Interviewer: The target is a LytR/AlgR family response regulator from Paenibacillus.

Target sequence: MNVAICDDDINVANLIDDILSNMCVMEFSSDVFLSGGDLLRCLQSGSHYNIYLLDIEMPGQNGIEIASVIREQDRDAIIIFITDHKEYVYEVFEVLPFRFLRKPVTAQKLSRILLDAAAHIQVSKRLFFLPFPPSARSTLKCP

Starting minibinder: MLFEIAERVMLAVFEDDPVETAESILRRYRSELGPEIRRMVARAKTEGDYQDIAQAIYRVAKAQQ

Predicted starting complex, target first:
């Protein structure tokens, strides 16, 4: 699974990246962006991520603005906001985030959210890729 | 009223006990919730479940505008 980490605080970005690297149950491939502008340029070049971990309060473009751009391109992307500013709750509903996570980030909280996100992606794939009724082979689930 | 309920449930994330806080809000305002939302509340266990409920309430409120 491809994960974008976008936070202008390199210490927070590295903590998140370390948590992802230590998750034994699931393997994540991550890219770190220290500004919203860097992430947006990457998206404009055609890059795609399954999961976006976005800080909201960043210089230049805030994470909600970035999420709006993501939603224009990918309605199925998992967007997780990470912040310690509750005033942004009033603004996030329109971009359909998967989860809103309060800072400080802990391995316990983030790992749980990422496992839920991965499970959500697998359920969505089954719905969009409705398998044919299988022949006699039963090792694959047939809806 | 539904917009405020959705916002209060989401704000529970910032409380010491987010699940208990969200549950208490939804219990207080149960009469404002439609049957589908009430079923979601009956099944909710985790903080993530309550965030899903807040977004569902928001979508109902938006549709009523």
């Amino acid at each position: 699974m491809n994960v974008a980490i976008c936070d202008d605080d390199i210490n927070v970005a590295n903590l998140i990246d370390d948590i992802l690297s230590n998750m034994c149950v699931m393997e994540f491939s991550s890219d770190v962006f220290l500004s919203g502008g860097d992430l947006l340029r990457c998206l404009q070049s055609g890059s795609h991520y399954n999961i976006y971990l976005l800080d909201i309060e960043m210089p230049g473009q805030n994470g909600i603005e970035i999420a709006s751009v993501i939603r224009e391109q990918d309605r199925d992307a998992i967007i997780i906001f990470i912040t310690d500013h509750k005033e942004y709750v009033y603004e996030v509903f329109e971009v359909l985030p998967f989860r809103f996570l309060r800072k400080p980030v802990t391995a316990q909280k983030l790992s749980r959210i990422l496992l839920d996100a991965a499970a959500h992606i697998q359920v969505s794939k089954r719905l969009f890729f409705l398998p044919f009724p299988p022949s006699a082979r039963s090792t694959l689930k047939c809806p | 009223m539904l917009f405020e309920i959705a916002e209060r449930v989401m704000l529970a994330v910032f409380e010491d006990d987010p699940v208990e806080t969200a549950e208490s809000i939804l219990r207080r305002y149960r009469s404002e919730l439609g049957p589908e939302i009430r079923r979601m509340v009956a099944r909710a266990k985790t903080e993530g479940d309550y965030q899903d409920i807040a977004q569902a309430i928001y979508r109902v409120a938006k549709a009523q505008q």

Designer: Every structure and binding outcome here is a computed prediction, with no measurement behind it.

Interviewer: The first binder mutant is Met10→Leu/Ile57→Val/Tyr58→Trp. Met10, in helix 1, packs against target Val89, Phe93 and Phe100. In helix 4, Ile57 has no lasting target contact, while Tyr58 touches target Phe93 and hydrogen-bonds to Glu94. Would it bind better or worse?

Designer: Better, by prediction, so it becomes the reference for subsequent mutations. Leu10 keeps the same partners, Val57 stays off the target, and Trp58 lies against target Phe93 and Glu94 without the hydrogen bond. A less flexible leucine and a broader ring may suit this hydrophobic patch, but their effects aren't separated.

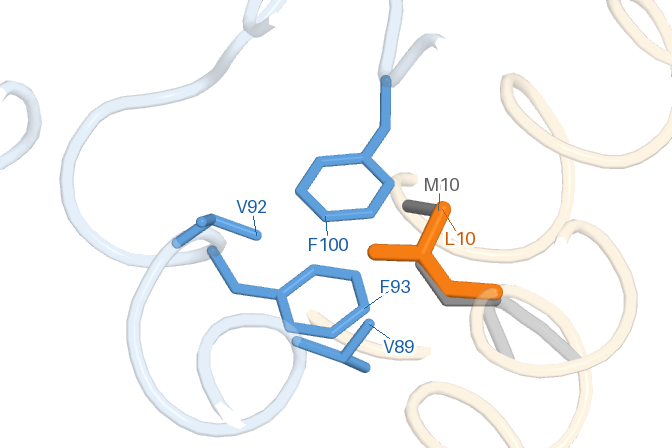
Met10→Leu, with the old side chain gray, the new one orange, and target Val89, Val92, Phe93 and Phe100 blue. Only one of the repeated predictions is pictured each time, with dashes for its possible hydrogen bonds; some don't hold up in repeat predictions, and the text doesn't count them.

Interviewer: Binder Leu11 contacts target Lys86, Val89 and Tyr90, Asp49 grazes target Arg99, and Ala54 meets target Phe93. Does Leu11→Phe/Asp49→Arg/Ala54→Tyr make the binder less sticky?

Designer: Yes, it is predicted to be far less sticky. No reliable bound arrangement emerges, so crowding by the new rings is only a guess.

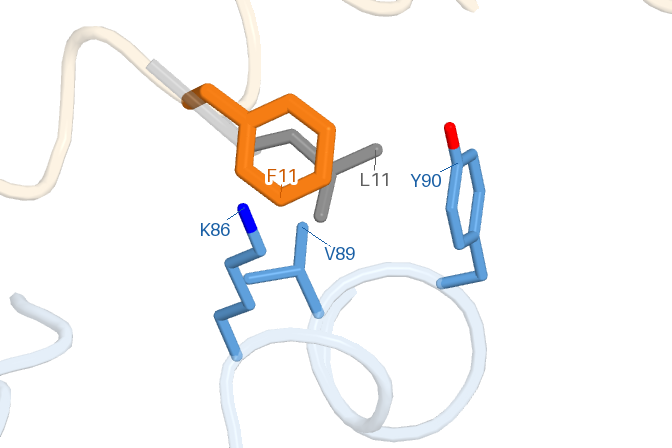
Leu11→Phe beside target Lys86, Val89 and Tyr90.

Interviewer: Binder Glu7 touches target Tyr90, and Asp49 skims target Arg99. Gln51 lies against target Arg99 and Phe100, hydrogen-bonding to the latter's backbone. Is Glu7→Tyr/Asp49→Trp/Gln51→Tyr an upgrade or a downgrade?

Designer: A large predicted downgrade. Tyr7 reaches target Val89, Tyr90 and Phe93, while Trp49 finds no stable partner. Tyr51 contacts target Phe98, Arg99 and Phe100, but its backbone bond goes to Pro97. Losing the original bond may contribute.

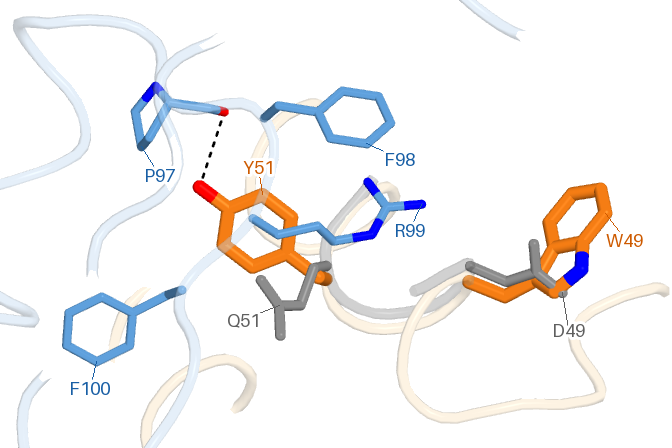
Gln51→Tyr/Asp49→Trp with target Pro97, Phe98, Arg99 and Phe100.

Interviewer: What's the likely effect of Leu11→Ala/Gln51→Asp/Gln55→Phe? Leu11 touches target Lys86, Val89 and Tyr90, and Gln51 engages target Arg99 and Phe100. Gln55 meets target Phe93 and hydrogen-bonds to Pro97's backbone.

Designer: Likely no real change in predicted binding, so the reference stays. Ala11 retains only target Val89, Asp51 preserves the bond to target Phe100, and Phe55 rests on target Phe93 and Pro97. Binder Glu47 gains a salt bridge to target Lys109, while Ala54 loses target Phe93. Gains and losses may cancel.

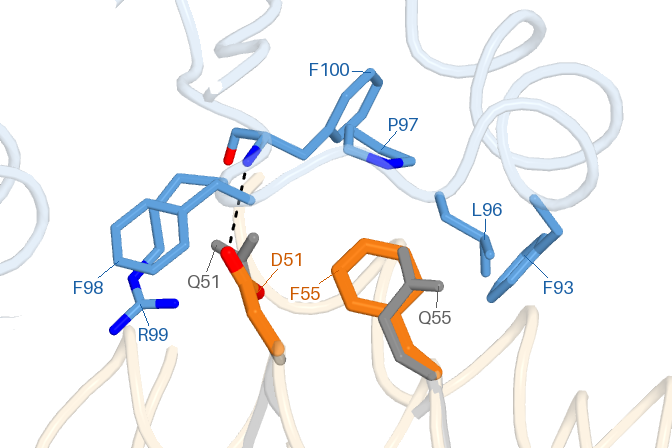
Gln55→Phe/Gln51→Asp near target Phe93, Pro97, Arg99 and Phe100.

Interviewer: In binder helix 1, Ala6 touches target Phe93 and Glu7 touches target Tyr90. Verdict on Ala6→Gly/Glu7→Asp?

Designer: Strongly detrimental, as modelled. Asp7 keeps its partner, but Gly6 loses contact, and binder Val13 and Phe14 shed contacts too. Glycine removes a packing methyl group, and both replacements are poorer helix formers, so the helix may loosen.

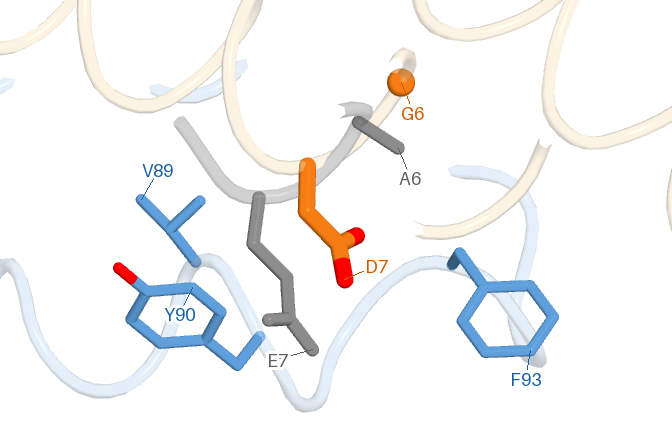
Glu7→Asp/Ala6→Gly facing target Val89, Tyr90 and Phe93.

Interviewer: Would Glu7→Tyr alone, replacing the glutamate against target Tyr90, bind better or worse?

Designer: Neither; the prediction is about the same, and it isn't kept. Tyr7 adds target Val89, and binder Phe14 and Trp58 gain contacts, but Lys62 loses its salt bridge to target Glu94, perhaps offsetting the extra packing.

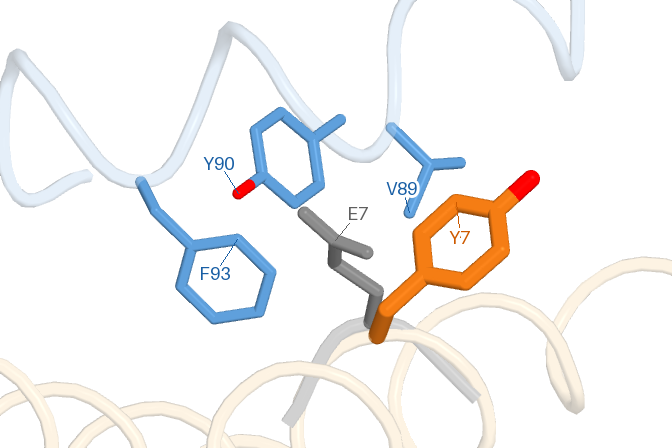
Glu7→Tyr beside target Val89, Tyr90 and Phe93.

Interviewer: Binder Leu10 sits among target Val89, Phe93 and Phe100. Is Leu10→Ile less sticky?

Designer: Yes, less sticky in the prediction. The partners are unchanged, so they don't explain it. Isoleucine branches closer to the backbone, which may suit the helix or the pocket less well.

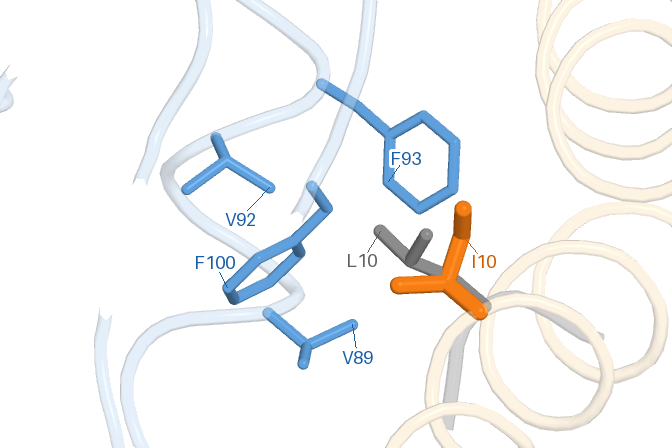
Leu10→Ile among target Val89, Val92, Phe93 and Phe100.

Interviewer: Asp52, in binder helix 4, forms a salt bridge with target Arg99. Is Asp52→Tyr an upgrade or a downgrade?

Designer: A computed downgrade. Tyr52 makes no persistent contact, and the likely cost is removing the negative charge opposite the arginine.

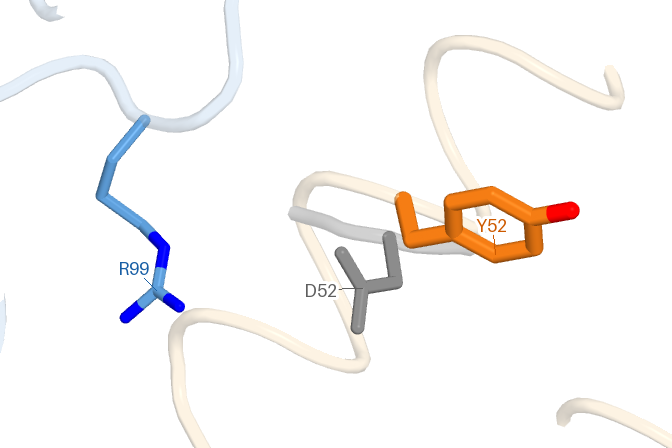
Asp52→Tyr with target Arg99.

Interviewer: Binder Gly48 has a backbone hydrogen bond to target Arg99, Asp52 pairs with that arginine, and Ala54 touches target Phe93. What's the likely effect of Gly48→Ala/Asp52→Glu/Ala54→Ser?

Designer: A loss in predicted binding. Ser54 keeps its partner, but Ala48 merely rests against the arginine and Glu52 disengages. Losing both polar links to target Arg99 is a plausible cause.

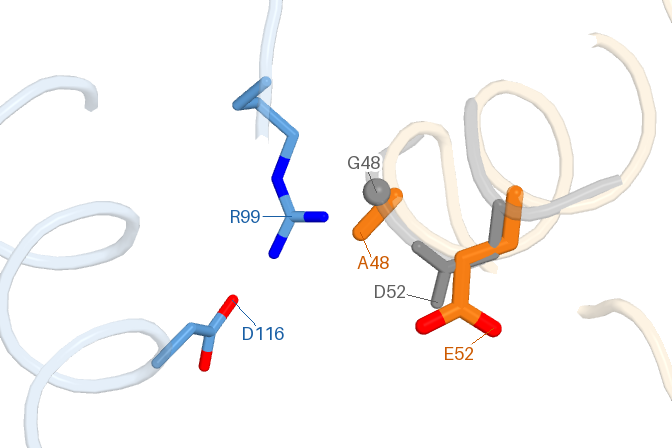
Gly48→Ala/Asp52→Glu near target Arg99 and Asp116.

Interviewer: Binder Glu7 meets target Tyr90. Further along helix 1, Phe14 nestles among target Asp84, His85, Lys86, Phe100 and Arg102, with a backbone hydrogen bond to that arginine. Verdict on Glu7→Ile/Phe14→Ser?

Designer: Predicted to be highly detrimental. Ile7 contacts target Val89 and Tyr90, and binder Glu15 gains a salt bridge to target Lys86, but Ser14 retains only target Phe100. Emptying the ring's site probably dominates, though that mutation isn't isolated.

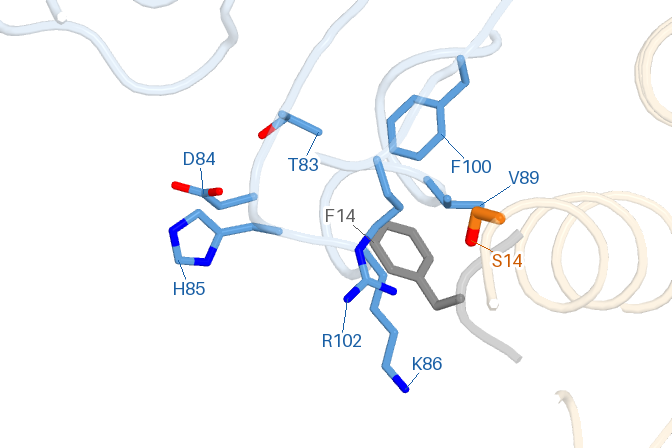
Phe14→Ser amid target Asp84, His85, Lys86, Phe100 and Arg102.

Interviewer: Would Asp52→Glu alone, at the salt bridge with target Arg99, bind better or worse?

Designer: Worse than the reference, as computed, although Glu52 forms the bridge here. Charge apparently isn't enough: the longer, more flexible side chain may hold it less favorably.

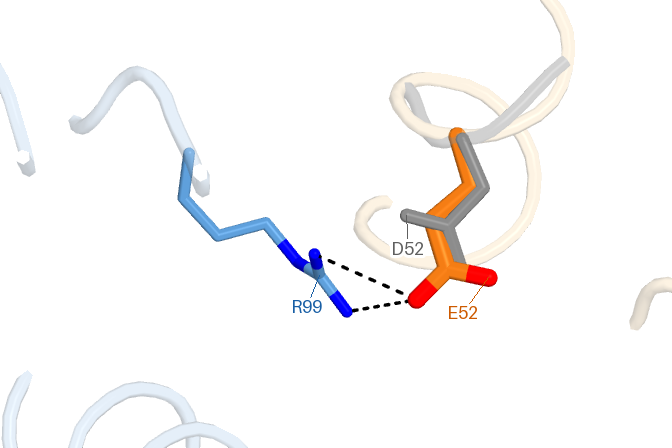
Asp52→Glu opposite target Arg99.

Interviewer: Binder Ala54 lies against target Phe93. Does Ala54→Leu reduce stickiness?

Designer: Yes, predicted stickiness falls. Leu54 keeps that contact, but binder Gln55 shifts from target Phe93 toward Leu96 and Phe98, and Lys62 loses its bridge to target Glu94. The added bulk may displace helix 4.

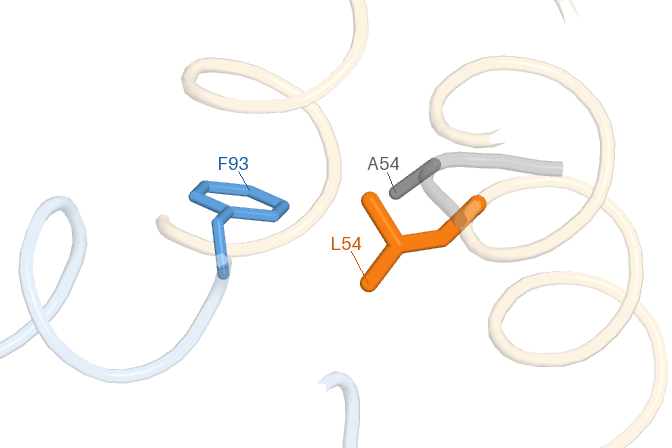
Ala54→Leu beside target Phe93.

Interviewer: Binder Leu10 contacts target Val89, Phe93 and Phe100, and Lys62 pairs with target Glu94. Is Leu10→Ile/Lys62→Ile an upgrade or a downgrade?

Designer: A modelled downgrade. Ile10 keeps its partners, while Ile62 has none. Losing the salt bridge may hurt, but Leu10→Ile is already unfavorable alone.

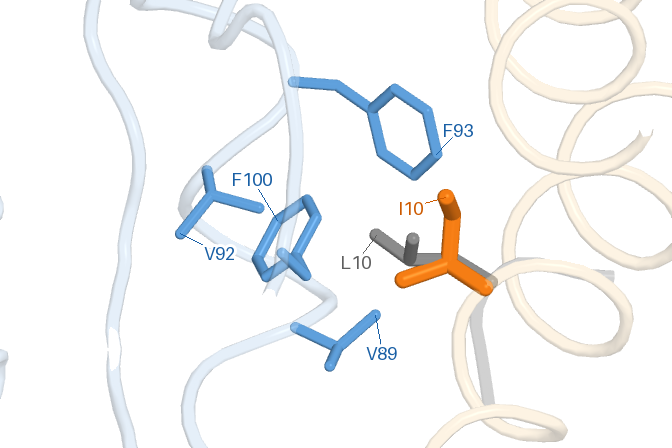
Leu10→Ile with target Val89, Val92, Phe93 and Phe100.

Interviewer: Binder Gln55 touches target Phe93 and hydrogen-bonds to Pro97's backbone. What's the likely effect of Gln55→Leu?

Designer: A gain in predicted binding, making this the new reference. Leu55 gives up both contacts and settles against target Leu96. In such nonpolar surroundings, burying leucine may be worth more than glutamine's hydrogen bond.

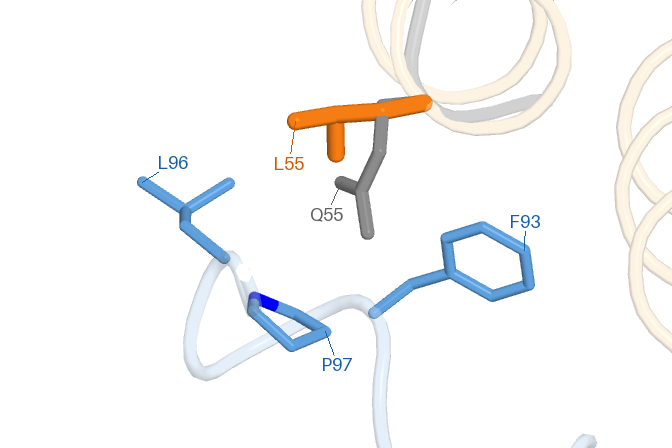
Gln55→Leu near target Phe93, Leu96 and Pro97.

Interviewer: Binder Leu11 meets target Lys86, Val89 and Tyr90, Ala54 faces target Phe93, and Lys62 bridges to target Glu94. Verdict on Leu11→Ser/Ala54→Lys/Lys62→Arg?

Designer: Severely detrimental in the prediction, with no dependable bound structure to inspect. A long, charged lysine against target Phe93 is one suspect, but the mutations can't be disentangled.

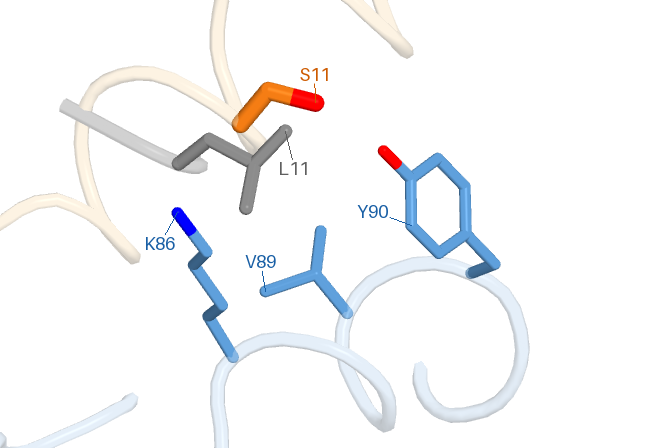
Leu11→Ser, overlaid on the earlier design's pose, with target Lys86, Val89 and Tyr90.

Interviewer: Binder Leu55 rests on target Leu96, and Trp58 on target Phe93 and Glu94. Would Leu55→Pro/Trp58→Tyr bind better or worse?

Designer: It is expected to bind far worse. Tyr58 keeps target Phe93 and restores the hydrogen bond to Glu94, but Pro55 only brushes target Phe93 and Leu96. Proline lacks the backbone hydrogen that helices rely on, so it probably distorts helix 4.

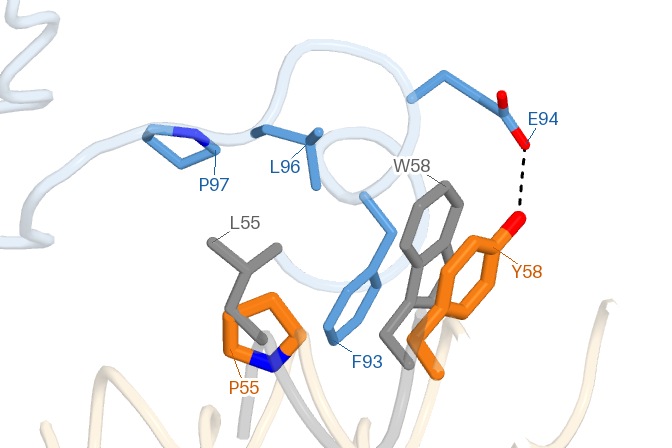
Trp58→Tyr/Leu55→Pro facing target Phe93, Glu94, Leu96 and Pro97.

Interviewer: With Leu10→Tyr, replacing the leucine among target Val89, Phe93 and Phe100, does the binder become less sticky?

Designer: Yes, much less, by prediction. Tyr10 keeps those partners, and binder Glu7 and Leu55 even gain interactions, so contacts alone don't account for it. The pocket may poorly accommodate a large ring with a polar hydroxyl.

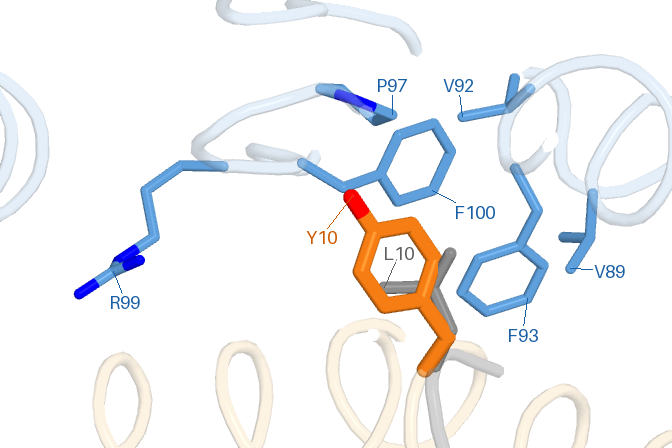
Leu10→Tyr among target Val89, Val92, Phe93 and Phe100.

Interviewer: Binder Glu7 touches target Tyr90, and Arg59, in helix 4, grazes target Leu96. Is Glu7→Tyr/Arg59→Leu an upgrade or a downgrade?

Designer: A predicted upgrade, and the new reference. Tyr7 spans target Val89, Tyr90 and Phe93, Leu59 still only skims target Leu96, and Leu55 now meets target Phe93. Fuller hydrophobic coverage may help. Glu7→Tyr alone is neutral in the earlier Gln55 background, so neither mutation can take sole credit.

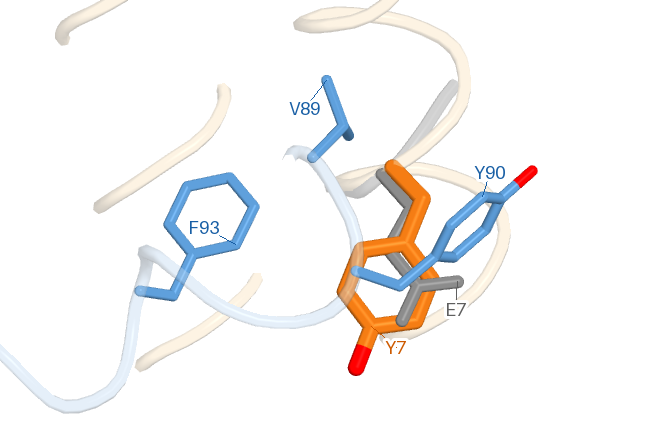
Glu7→Tyr with target Val89, Tyr90 and Phe93.

Interviewer: Binder Leu10, Leu55 and Trp58 all touch target Phe93. Leu10 also meets target Val89 and Phe100, and Trp58 meets target Glu94. What's the likely effect of Leu10→Met/Leu55→Phe/Trp58→Tyr?

Designer: A loss in computed binding. Met10 keeps its partners, Phe55 adds target Leu96 and Pro97, and Tyr58 hydrogen-bonds to target Glu94. However, binder Tyr7 loses target Val89, and Lys62 loses its salt bridge. Undoing two of the first mutant's changes may contribute.

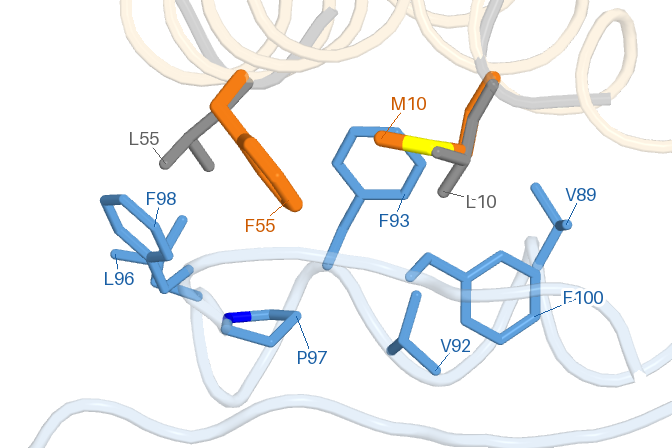
Leu10→Met/Leu55→Phe near target Val89, Phe93, Leu96, Pro97 and Phe100.

Interviewer: Which design comes out best overall?

Designer: The one carrying Glu7→Tyr/Met10→Leu/Gln55→Leu/Ile57→Val/Tyr58→Trp/Arg59→Leu. It is predicted to bind far better than the start, with a confidently modelled interface.

Final sequence: MLFEIAYRVLLAVFEDDPVETAESILRRYRSELGPEIRRMVARAKTEGDYQDIALAVWLVAKAQQ

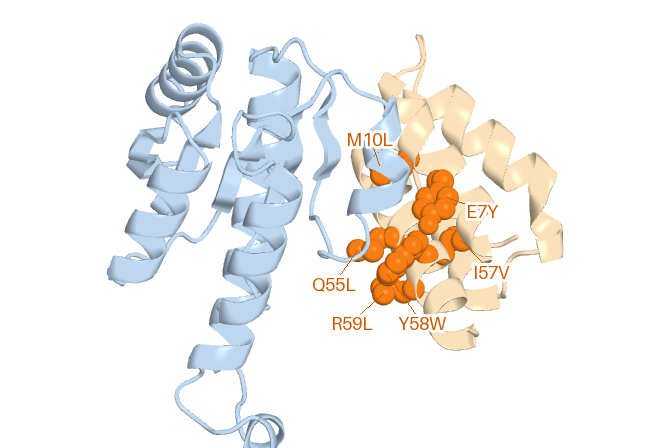
The final complex, with the target pale blue, the binder pale orange, and side chains that differ from the start as orange spheres.

Interviewer: What does this target want from a binder?

Designer: The predictions favor two helices enclosing target Phe93 with well-fitted, largely nonpolar side chains. On the binder, that means leucine at 10 and 55 and small alanines at 6 and 54. Tyr7 and Trp58 complete the cover, though they bring gains only in combinations. Binder Phe14 appears to anchor the neighboring site by target Phe100 and Arg102.

Around that core, the predictions favor binder Asp52 opposite target Arg99, where even glutamate does worse. The best design also keeps binder Gln51 bonded to the backbone of target Phe100, and Lys62 paired with target Glu94.

They argue against isoleucine or tyrosine at binder position 10 and bulk at 54. From combined mutations, they also caution against shrinking Phe14 or introducing glycine or proline into the contact helices. Shape seems to matter more than simply touching additional target residues.